Substitutions in an antibody Fv directed at a bacterial DUF7660 protein

The target is a bacterial DUF7660 domain-containing protein, or one domain of it: MGDRLFEVLEAVQDEASFVGFAELLAADRRSADSLAITLDGFQGEWANQSIADFLEAASAWATSSSFGELPGPKPSNPWQAFALFLWAGRIYE

The starting antibody has these heavy and light variable domains: VH: QVQLVQSGAEVKKPGASVKVSCKAFGYDINIGYIHWVRQAPGQGLEWVGWIKPRKGETNYAQKFQGRVTMTRDTSISTAYMELSRLRSDDTAVYYCARSRASVTGLDIWGQGTMVTVSS VL: DIQMTQSPSSVSASVGDRVTIACRASESVEIYVNWYQQRPGKAPQLLIYAASNLHSGVPSRFSGSGSGTDFTLTINSLQPEDFATYYCQQLLKSPATFGGGTKLEIK

Predicted complex (target, then binder):
């Protein structure tokens, strides 16, 4: 069973659907604000709480996974690839 | 397939140390956490701690603080748990288990390593 | 430490029955409770994460609910393979304590 937000990510194919995903991601970040931070530093499903940590995590994921090629496959659609980068900022530590 | 494979059973005398290994296959060990959980014969599960292999950060249950050390060698995709000053009530099966996050649970478990402490 | 109290400690049931297992935390753990199944001689397996989410590959007859301090695992229409021991675990605060377990036996 996947994350419902990830299912929306998988459907990203153009500018409009990417912006829609980004808006849902932002709403998801806001809803996590009411939860405590866990022993492993998560707030809900969010690994990263600050903008800096979010960007660092997405960048670290991109480097270590060759931008999703590992385990792959890397999305050929650039809008979906960008959505995946934002997703990594949410979940990657 | 994704799996964790642990080192074999150990028999130790009181006062000795044991080091159990946990090798990851089919995923990048730098993603997520490796937890250690033990189970004494006929008893429930007891959390020992976790290591975050990417950065080496650890979190130990207070009960084990000072006796347990968790380490990793990411070049061989392996995590380790060492327990020192063993006593008979440390006799248990020791499991390693992966989590991506606490909210996603311990989704992959090793087969367990029996550690027997007897004179 | 957060205490996780499971009840009952054991239950006898028949194939086809509905079983509910309770887990109570000594302080709020919000949604941060997971459920595991352990068959004799085997490692535990994840069933439910974040109180109510079914882990991939787990049959839909399993469900979880609760938040705060009170949590339940429900098994609808028991199957022969469901006779095992079940554990809850909180993962909000260190140590990530398990409940004492509930042994589900065939009647």
């Amino acid at each position: 069973m996947g994350d419902r937000l990830f299912e929306v990510l998988e459907a990203v194919q153009d500018e409009a659907s990417f912006v829609g995903f980004a808006e849902l991601l932002a709403a998801d970040r806001r809803s996590a604000d009411s939860l405590a931070i866990t022993l492993d530093g998560f707030q809900g499903e969010w690994a990263n709480q600050s903008i800096a940590d979010f960007l660092e995590a997405a960048s670290a994921w991109a480097t270590s996974s060759s931008f999703g090629e590992l385990p792959g496959p890397k999305p050929s659609n650039p809008w979906q690839a960008f959505a995946l980068f934002l997703w990594a900022g949410r979940i990657y530590e | 397939q994704v799996q964790l494979v642990q080192s074999g059973a150990e028999v130790k005398k009181p006062g000795a140390s044991v080091k159990v290994s946990c090798k990851a296959f089919g995923y990048d060990i730098n993603i997520g956490y490796i937890h250690w959980v033990r189970q004494a014969p006929g008893q429930g599960l007891e959390w020992v701690g976790w290591i975050k292999p990417r950065k080496g950060e650890t979190n130990y249950a207070q009960k084990f603080q000072g006796r347990v050390t968790m380490t990793r060698d990411t070049s061989i995709s392996t995590a380790y748990m060492e327990l020192s000053r063993l006593r008979s009530d440390d006799t248990a099966v020791y499991y390693c288990a992966r989590s991506r996050a606490s909210v996603t649970g311990l989704d992959i478990w090793g087969q367990g390593t029996m550690v027997t402490v007897s004179s | 430490d957060i205490q996780m109290t499971q009840s009952p400690s054991s239950v006898s049931a028949s194939v086809g029955d509905r079983v509910t297992i309770a887990c109570r935390a000594s302080e709020s753990v919000e949604i941060y409770v997971n459920w595991y199944q352990q068959r004799p001689g085997k490692a535990p397996q994840l069933l439910i994460y974040a109180a109510s989410n079914l882990h991939s590959g787990v049959p839909s007859r399993f469900s979880g609910s609760g938040s705060g301090t009170d949590f339940t695992l429900t098994i609808n229409s028991l199957q022969p393979e469901d006779f095992a021991t079940y554990y809850c675990q909180q993962l909000l605060k260190s140590p990530a304590t398990f409940g004492g377990g509930t042994k589900l036996e065939i009647k």

The site on the target comprises a loop running from L35 to A47, a helical surface bearing D53, E56, A57, A60 and W61, and the end of the chain, I91, Y92 and E93. Antibody residues are always marked heavy or light, and unmarked residues belong to the target. Numbering is sequential along each chain. All structures here, and all judgments of whether binding rises, falls or holds, are computed rather than measured. Each candidate is made from the best design so far, called the parent sequence.

The first candidate is heavy I31Y+S99I. The starting antibody cannot be placed reliably on the target, so the old residues have no assignable contacts. The pair is predicted to benefit binding and becomes the parent sequence. Heavy Y31 hydrogen bonds to W61 and lies against I91 and Y92, while heavy I99 rests on D40 and F42. Reaching both the chain end and the loop may settle the antibody, although neither substitution can be credited alone.

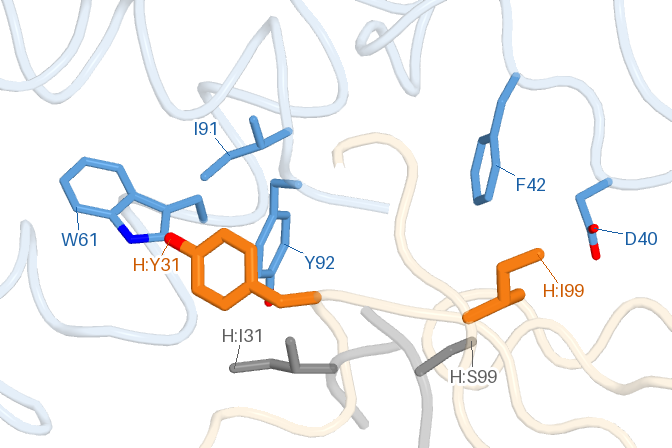
Heavy I31Y+S99I beside D40, F42, W61, I91 and Y92, with old side chains gray, new ones orange and target residues blue. The close-ups each come from a single predicted structure, whose polar contacts are dashed; only those that persist from model to model count as bonds in the text.

Heavy R54H+S102K replaces an arginine that forms a salt bridge with E56 and hydrogen bonds to the E93 backbone, and a serine that grazes E45. This is likely a poorer binder than the parent sequence. Heavy H54 only brushes E93, heavy K102 finds no steady partner, and heavy K55 also loses its bridge to E56. Histidine, shorter and mostly uncharged, probably suits this acidic patch less well.

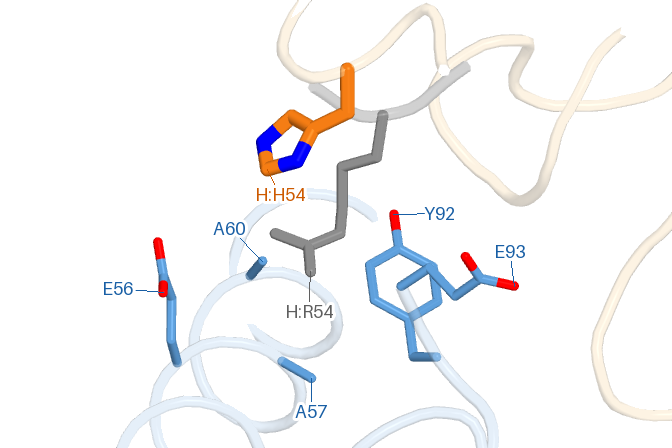
Heavy R54H with target E56, A60 and E93.

In light L91F+A96K, the old leucine makes a backbone hydrogen bond with L39, which the alanine just touches. The variant is predicted to engage the target less strongly than the parent sequence. Light F91 lies against T38 and light K96 forms a salt bridge with D40, but heavy H35 and heavy I99 lose their hold on D40. The new bridge may cost more than it supplies.

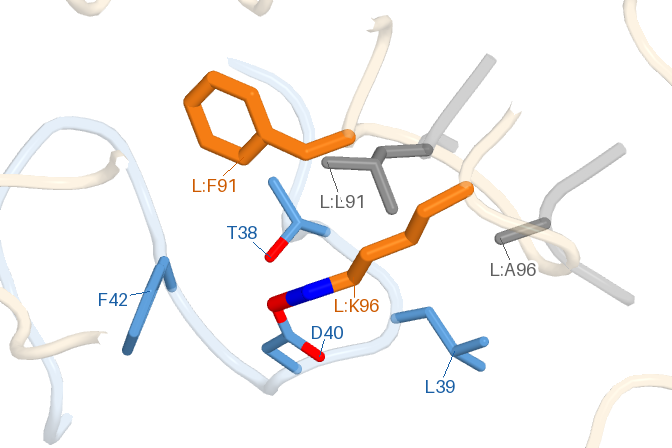
Light L91F+A96K with target T38, L39, D40 and F42.

Heavy Y31N removes the ring that contacts W61, I91 and Y92. Versus the parent sequence, it is expected to bind about equally well, and the tyrosine stays. Heavy N31 still meets Y92 and hydrogen bonds to the E93 backbone. New bonds elsewhere, to D40 and E93, may offset the lost contacts, so an aromatic ring appears optional here.

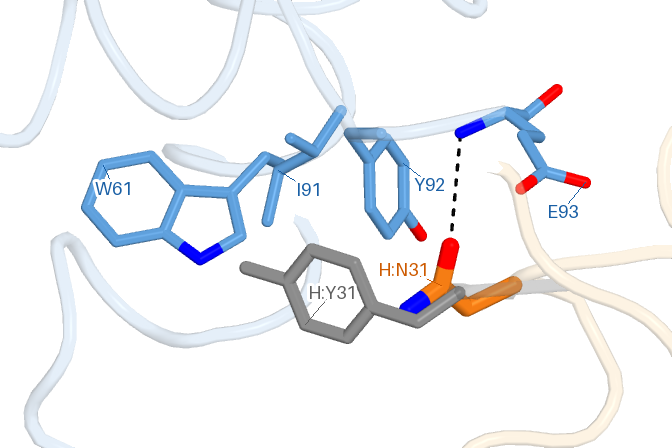
Heavy Y31N with target W61, I91, Y92 and E93.

Heavy K52H + light Y32F changes a lysine that skims D40 and a tyrosine that rests on T38 and hydrogen bonds to the A36 backbone. Predicted binding deteriorates. Heavy H52 bonds to the E93 backbone, and light F32 touches A36 and T38 without the hydrogen bond. Heavy R54 and heavy K55 both lose their bridges to E56, though the latter gains one to D53. This disturbance of the charge pairs is a plausible cause.

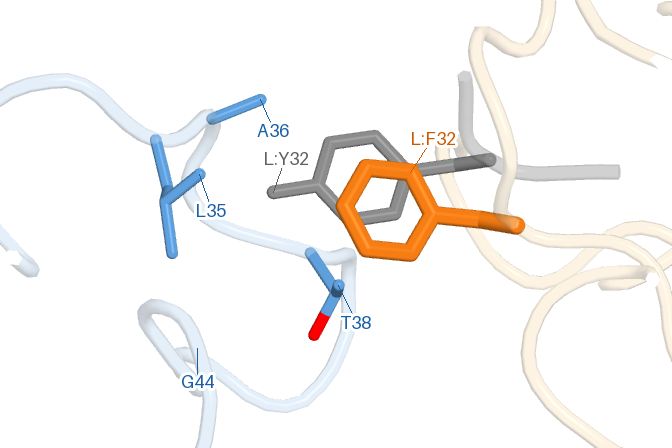
Light Y32F with target L35, A36, T38 and G44.

Heavy A101H enlarges a side chain nestled among F42, E45, W46 and A47. The substitution is predicted to render the antibody a less potent binder, and the complex can no longer be modelled with confidence. A niche that accepts a methyl group probably has no room for an imidazole ring.

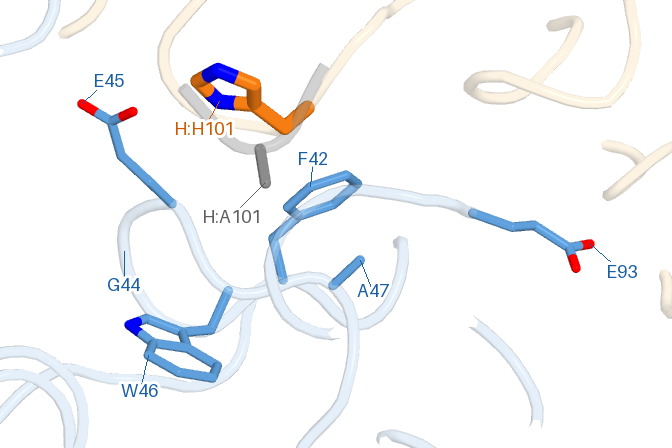
Heavy A101H with target F42, E45, W46 and A47.

Heavy H35I + light K93M replaces a histidine hydrogen bonded to D40 and a lysine in slight contact with L39. The pair is predicted to be highly detrimental to binding, and no reliable placement emerges. Isoleucine has no polar group to offer the D40 carboxylate, which is a likely explanation, although the light substitution may contribute.

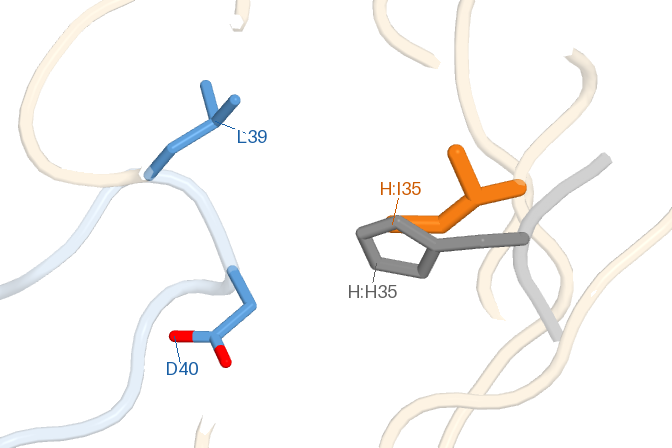
Heavy H35I with target L39 and D40.

Light Y32N shortens the residue that contacts T38 and the A36 backbone. The candidate is likely on par with the parent sequence and is not retained. Light N32 keeps only a glancing contact with T38, suggesting that the tyrosine's interactions add little.

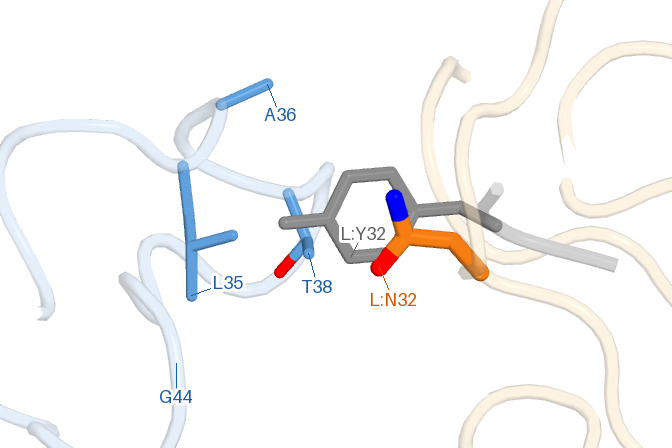
Light Y32N with target L35, A36, T38 and G44.

Heavy R54N + light Y32G removes the arginine that holds E56 and E93 together with the tyrosine beside A36 and T38. The variant is predicted to engage the target far less strongly than the parent sequence, and it yields no dependable structure. Since asparagine is tolerated at light position 32, suspicion falls on the loss of the arginine, but glycine could also loosen the light chain loop.

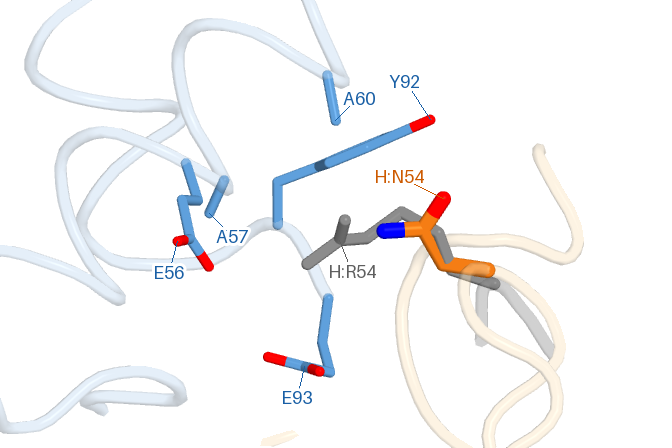
Heavy R54N with target E56, A60 and E93.

Light A96K now appears alone, replacing the alanine at the edge of L39. Versus the parent sequence, it is computed to bind worse. Light K96 again bridges to D40, and heavy H35 again loses its bond there. Heavy W50 also parts from L39, and heavy K55 from E56. The lysine is thus unfavorable without light L91F, probably because it displaces an existing arrangement. A new salt bridge must be weighed against what it disrupts.

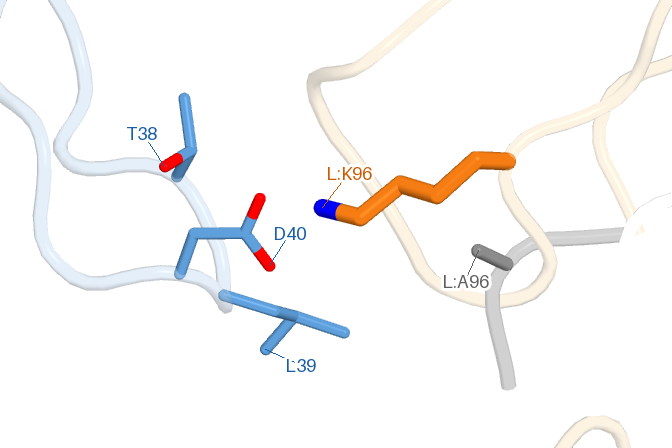
Light A96K with target T38, L39 and D40.

Heavy R54E+R100E reverses the charge of the arginine at E56 and E93, and of another that lightly touches F42 and E93. Modelled binding deteriorates relative to the parent sequence. Neither glutamate keeps a stable contact, and the interface shifts, drawing heavy Y31 off I91 and Y92. Repulsion from the target's carboxylates is the natural inference.

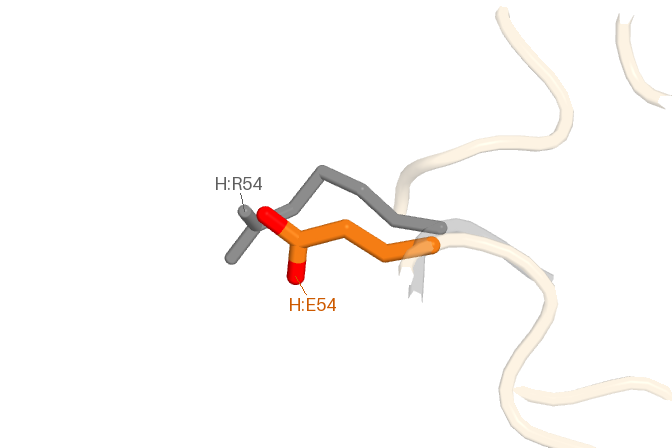
Heavy R54E, with the old antibody laid onto the new pose and no target residue near enough to draw.

Heavy Y33H exchanges a ring that lies against D40, F42 and E93. The substitution is predicted to make the antibody a more potent binder, and it enters the parent sequence. Heavy H33 keeps those neighbors and adds hydrogen bonds to D40 and E93, while heavy W47 comes against L39. Imidazole, with nitrogens on either side of a compact ring, seems well suited to sit between carboxylates.

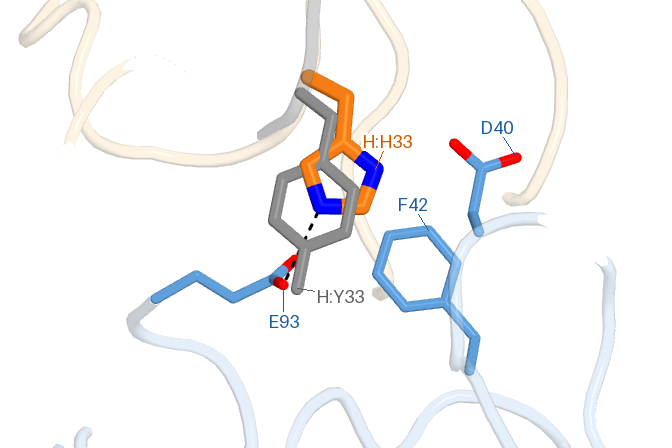
Heavy Y33H with target D40, F42 and E93.

Heavy T104Q lengthens a residue that scarcely reaches F42 and G44. It is predicted to benefit binding and is carried forward. Heavy Q104 hydrogen bonds to the G44 backbone, presumably because its amide extends farther than the threonine hydroxyl. Heavy G32 gains a backbone bond to E93 and heavy R54 meets A60, while light E30 and light Y32 give up their bonds to A36.

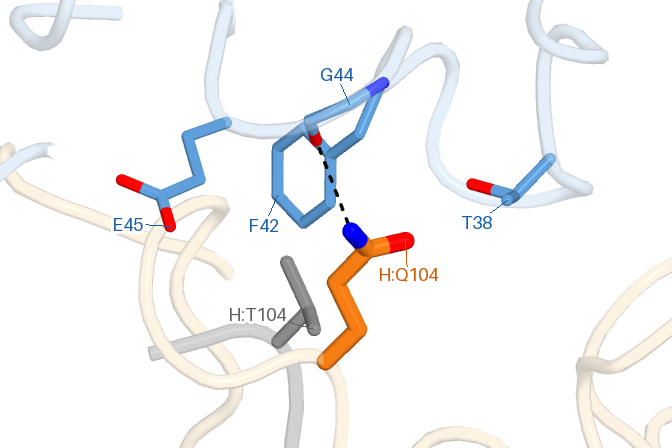
Heavy T104Q with target T38, F42, G44 and E45.

Heavy H35N + light L91N alters the histidine bonded to D40 and the leucine that both touches L39 and bonds to its backbone. The result is likely a better binder and becomes the parent sequence. Each asparagine preserves its predecessor's hydrogen bond. Elsewhere, heavy D28 meets Y92, heavy Y31 settles against W61 and heavy K52 bonds to the D40 backbone, while heavy G32 releases E93. The local contacts do not explain the gain, which may come from these wider adjustments.

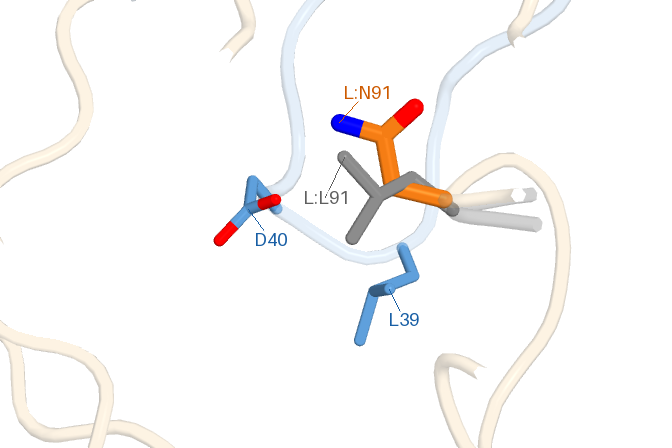
Light L91N with target L39 and D40.

Heavy R100G deletes a side chain in marginal contact with F42. The variant is expected to engage the target about as strongly as the parent sequence, which stays unchanged. Heavy G100 only grazes F42 and E93. The arginine apparently contributes little, although its neighbors on both sides press against the target loop.

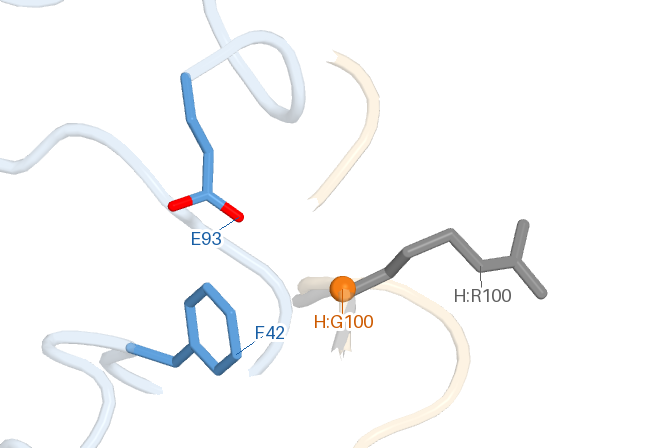
Heavy R100G with target F42 and E93.

Heavy Y31W + light S94Y enlarges the tyrosine at W61, I91 and Y92 and a serine that brushes L39. Versus the parent sequence, it is predicted to bind about equally well and is not adopted. Heavy W31 extends to W87 and A88 but lacks the hydrogen bond to W61, and light Y94 leans on L39. The added surface may merely repay the lost bond.

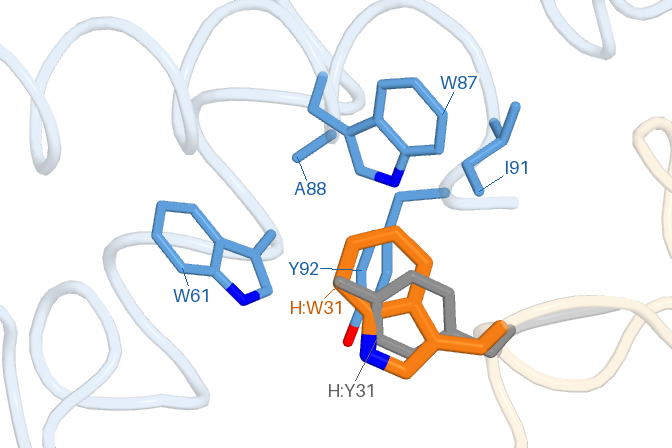
Heavy Y31W with target W61, W87, A88, I91 and Y92.

The best design overall carries heavy I31Y+Y33H+H35N+S99I+T104Q and light L91N. Its interface is modelled with confidence, and it is predicted to bind far better than the starting antibody: VH: QVQLVQSGAEVKKPGASVKVSCKAFGYDINYGHINWVRQAPGQGLEWVGWIKPRKGETNYAQKFQGRVTMTRDTSISTAYMELSRLRSDDTAVYYCARIRASVQGLDIWGQGTMVTVSS VL: DIQMTQSPSSVSASVGDRVTIACRASESVEIYVNWYQQRPGKAPQLLIYAASNLHSGVPSRFSGSGSGTDFTLTINSLQPEDFATYYCQQNLKSPATFGGGTKLEIK

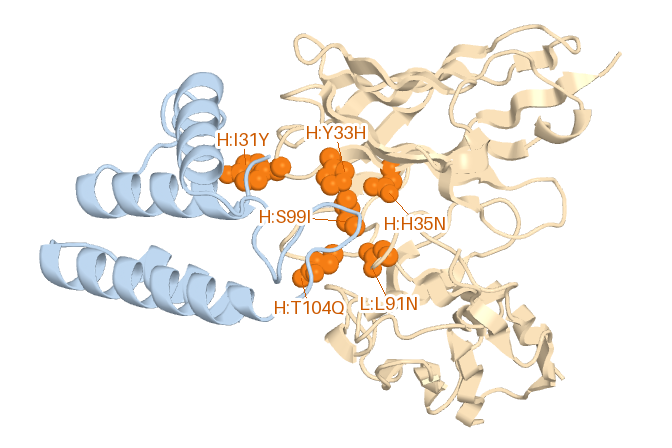
The final complex, with the target pale blue, the antibody pale orange and side chains that differ from the start as orange spheres.

The predictions favor a binder that surrounds D40 and E93 with compact hydrogen bonding groups, namely histidine at heavy 33 and asparagine at heavy 35. Around F42 they favor isoleucine at heavy 99, a small alanine at heavy 101 and a glutamine at heavy 104 that reaches the G44 backbone. Basic residues at heavy 52, 54 and 55 complement E93, E56 and D53, while light 91 and 92 hold L39 through their backbones. Heavy 31 covers Y92 and accepts tyrosine, asparagine or apparently tryptophan, and heavy 100 needs no side chain.

The changes to avoid are histidine's bulk at heavy 101 and a lysine at light 96 that competes for D40. On the less direct evidence of paired substitutions, the predictions also disfavor a nonpolar residue at heavy 35 and the loss or reversal of positive charge at heavy 52 and 54.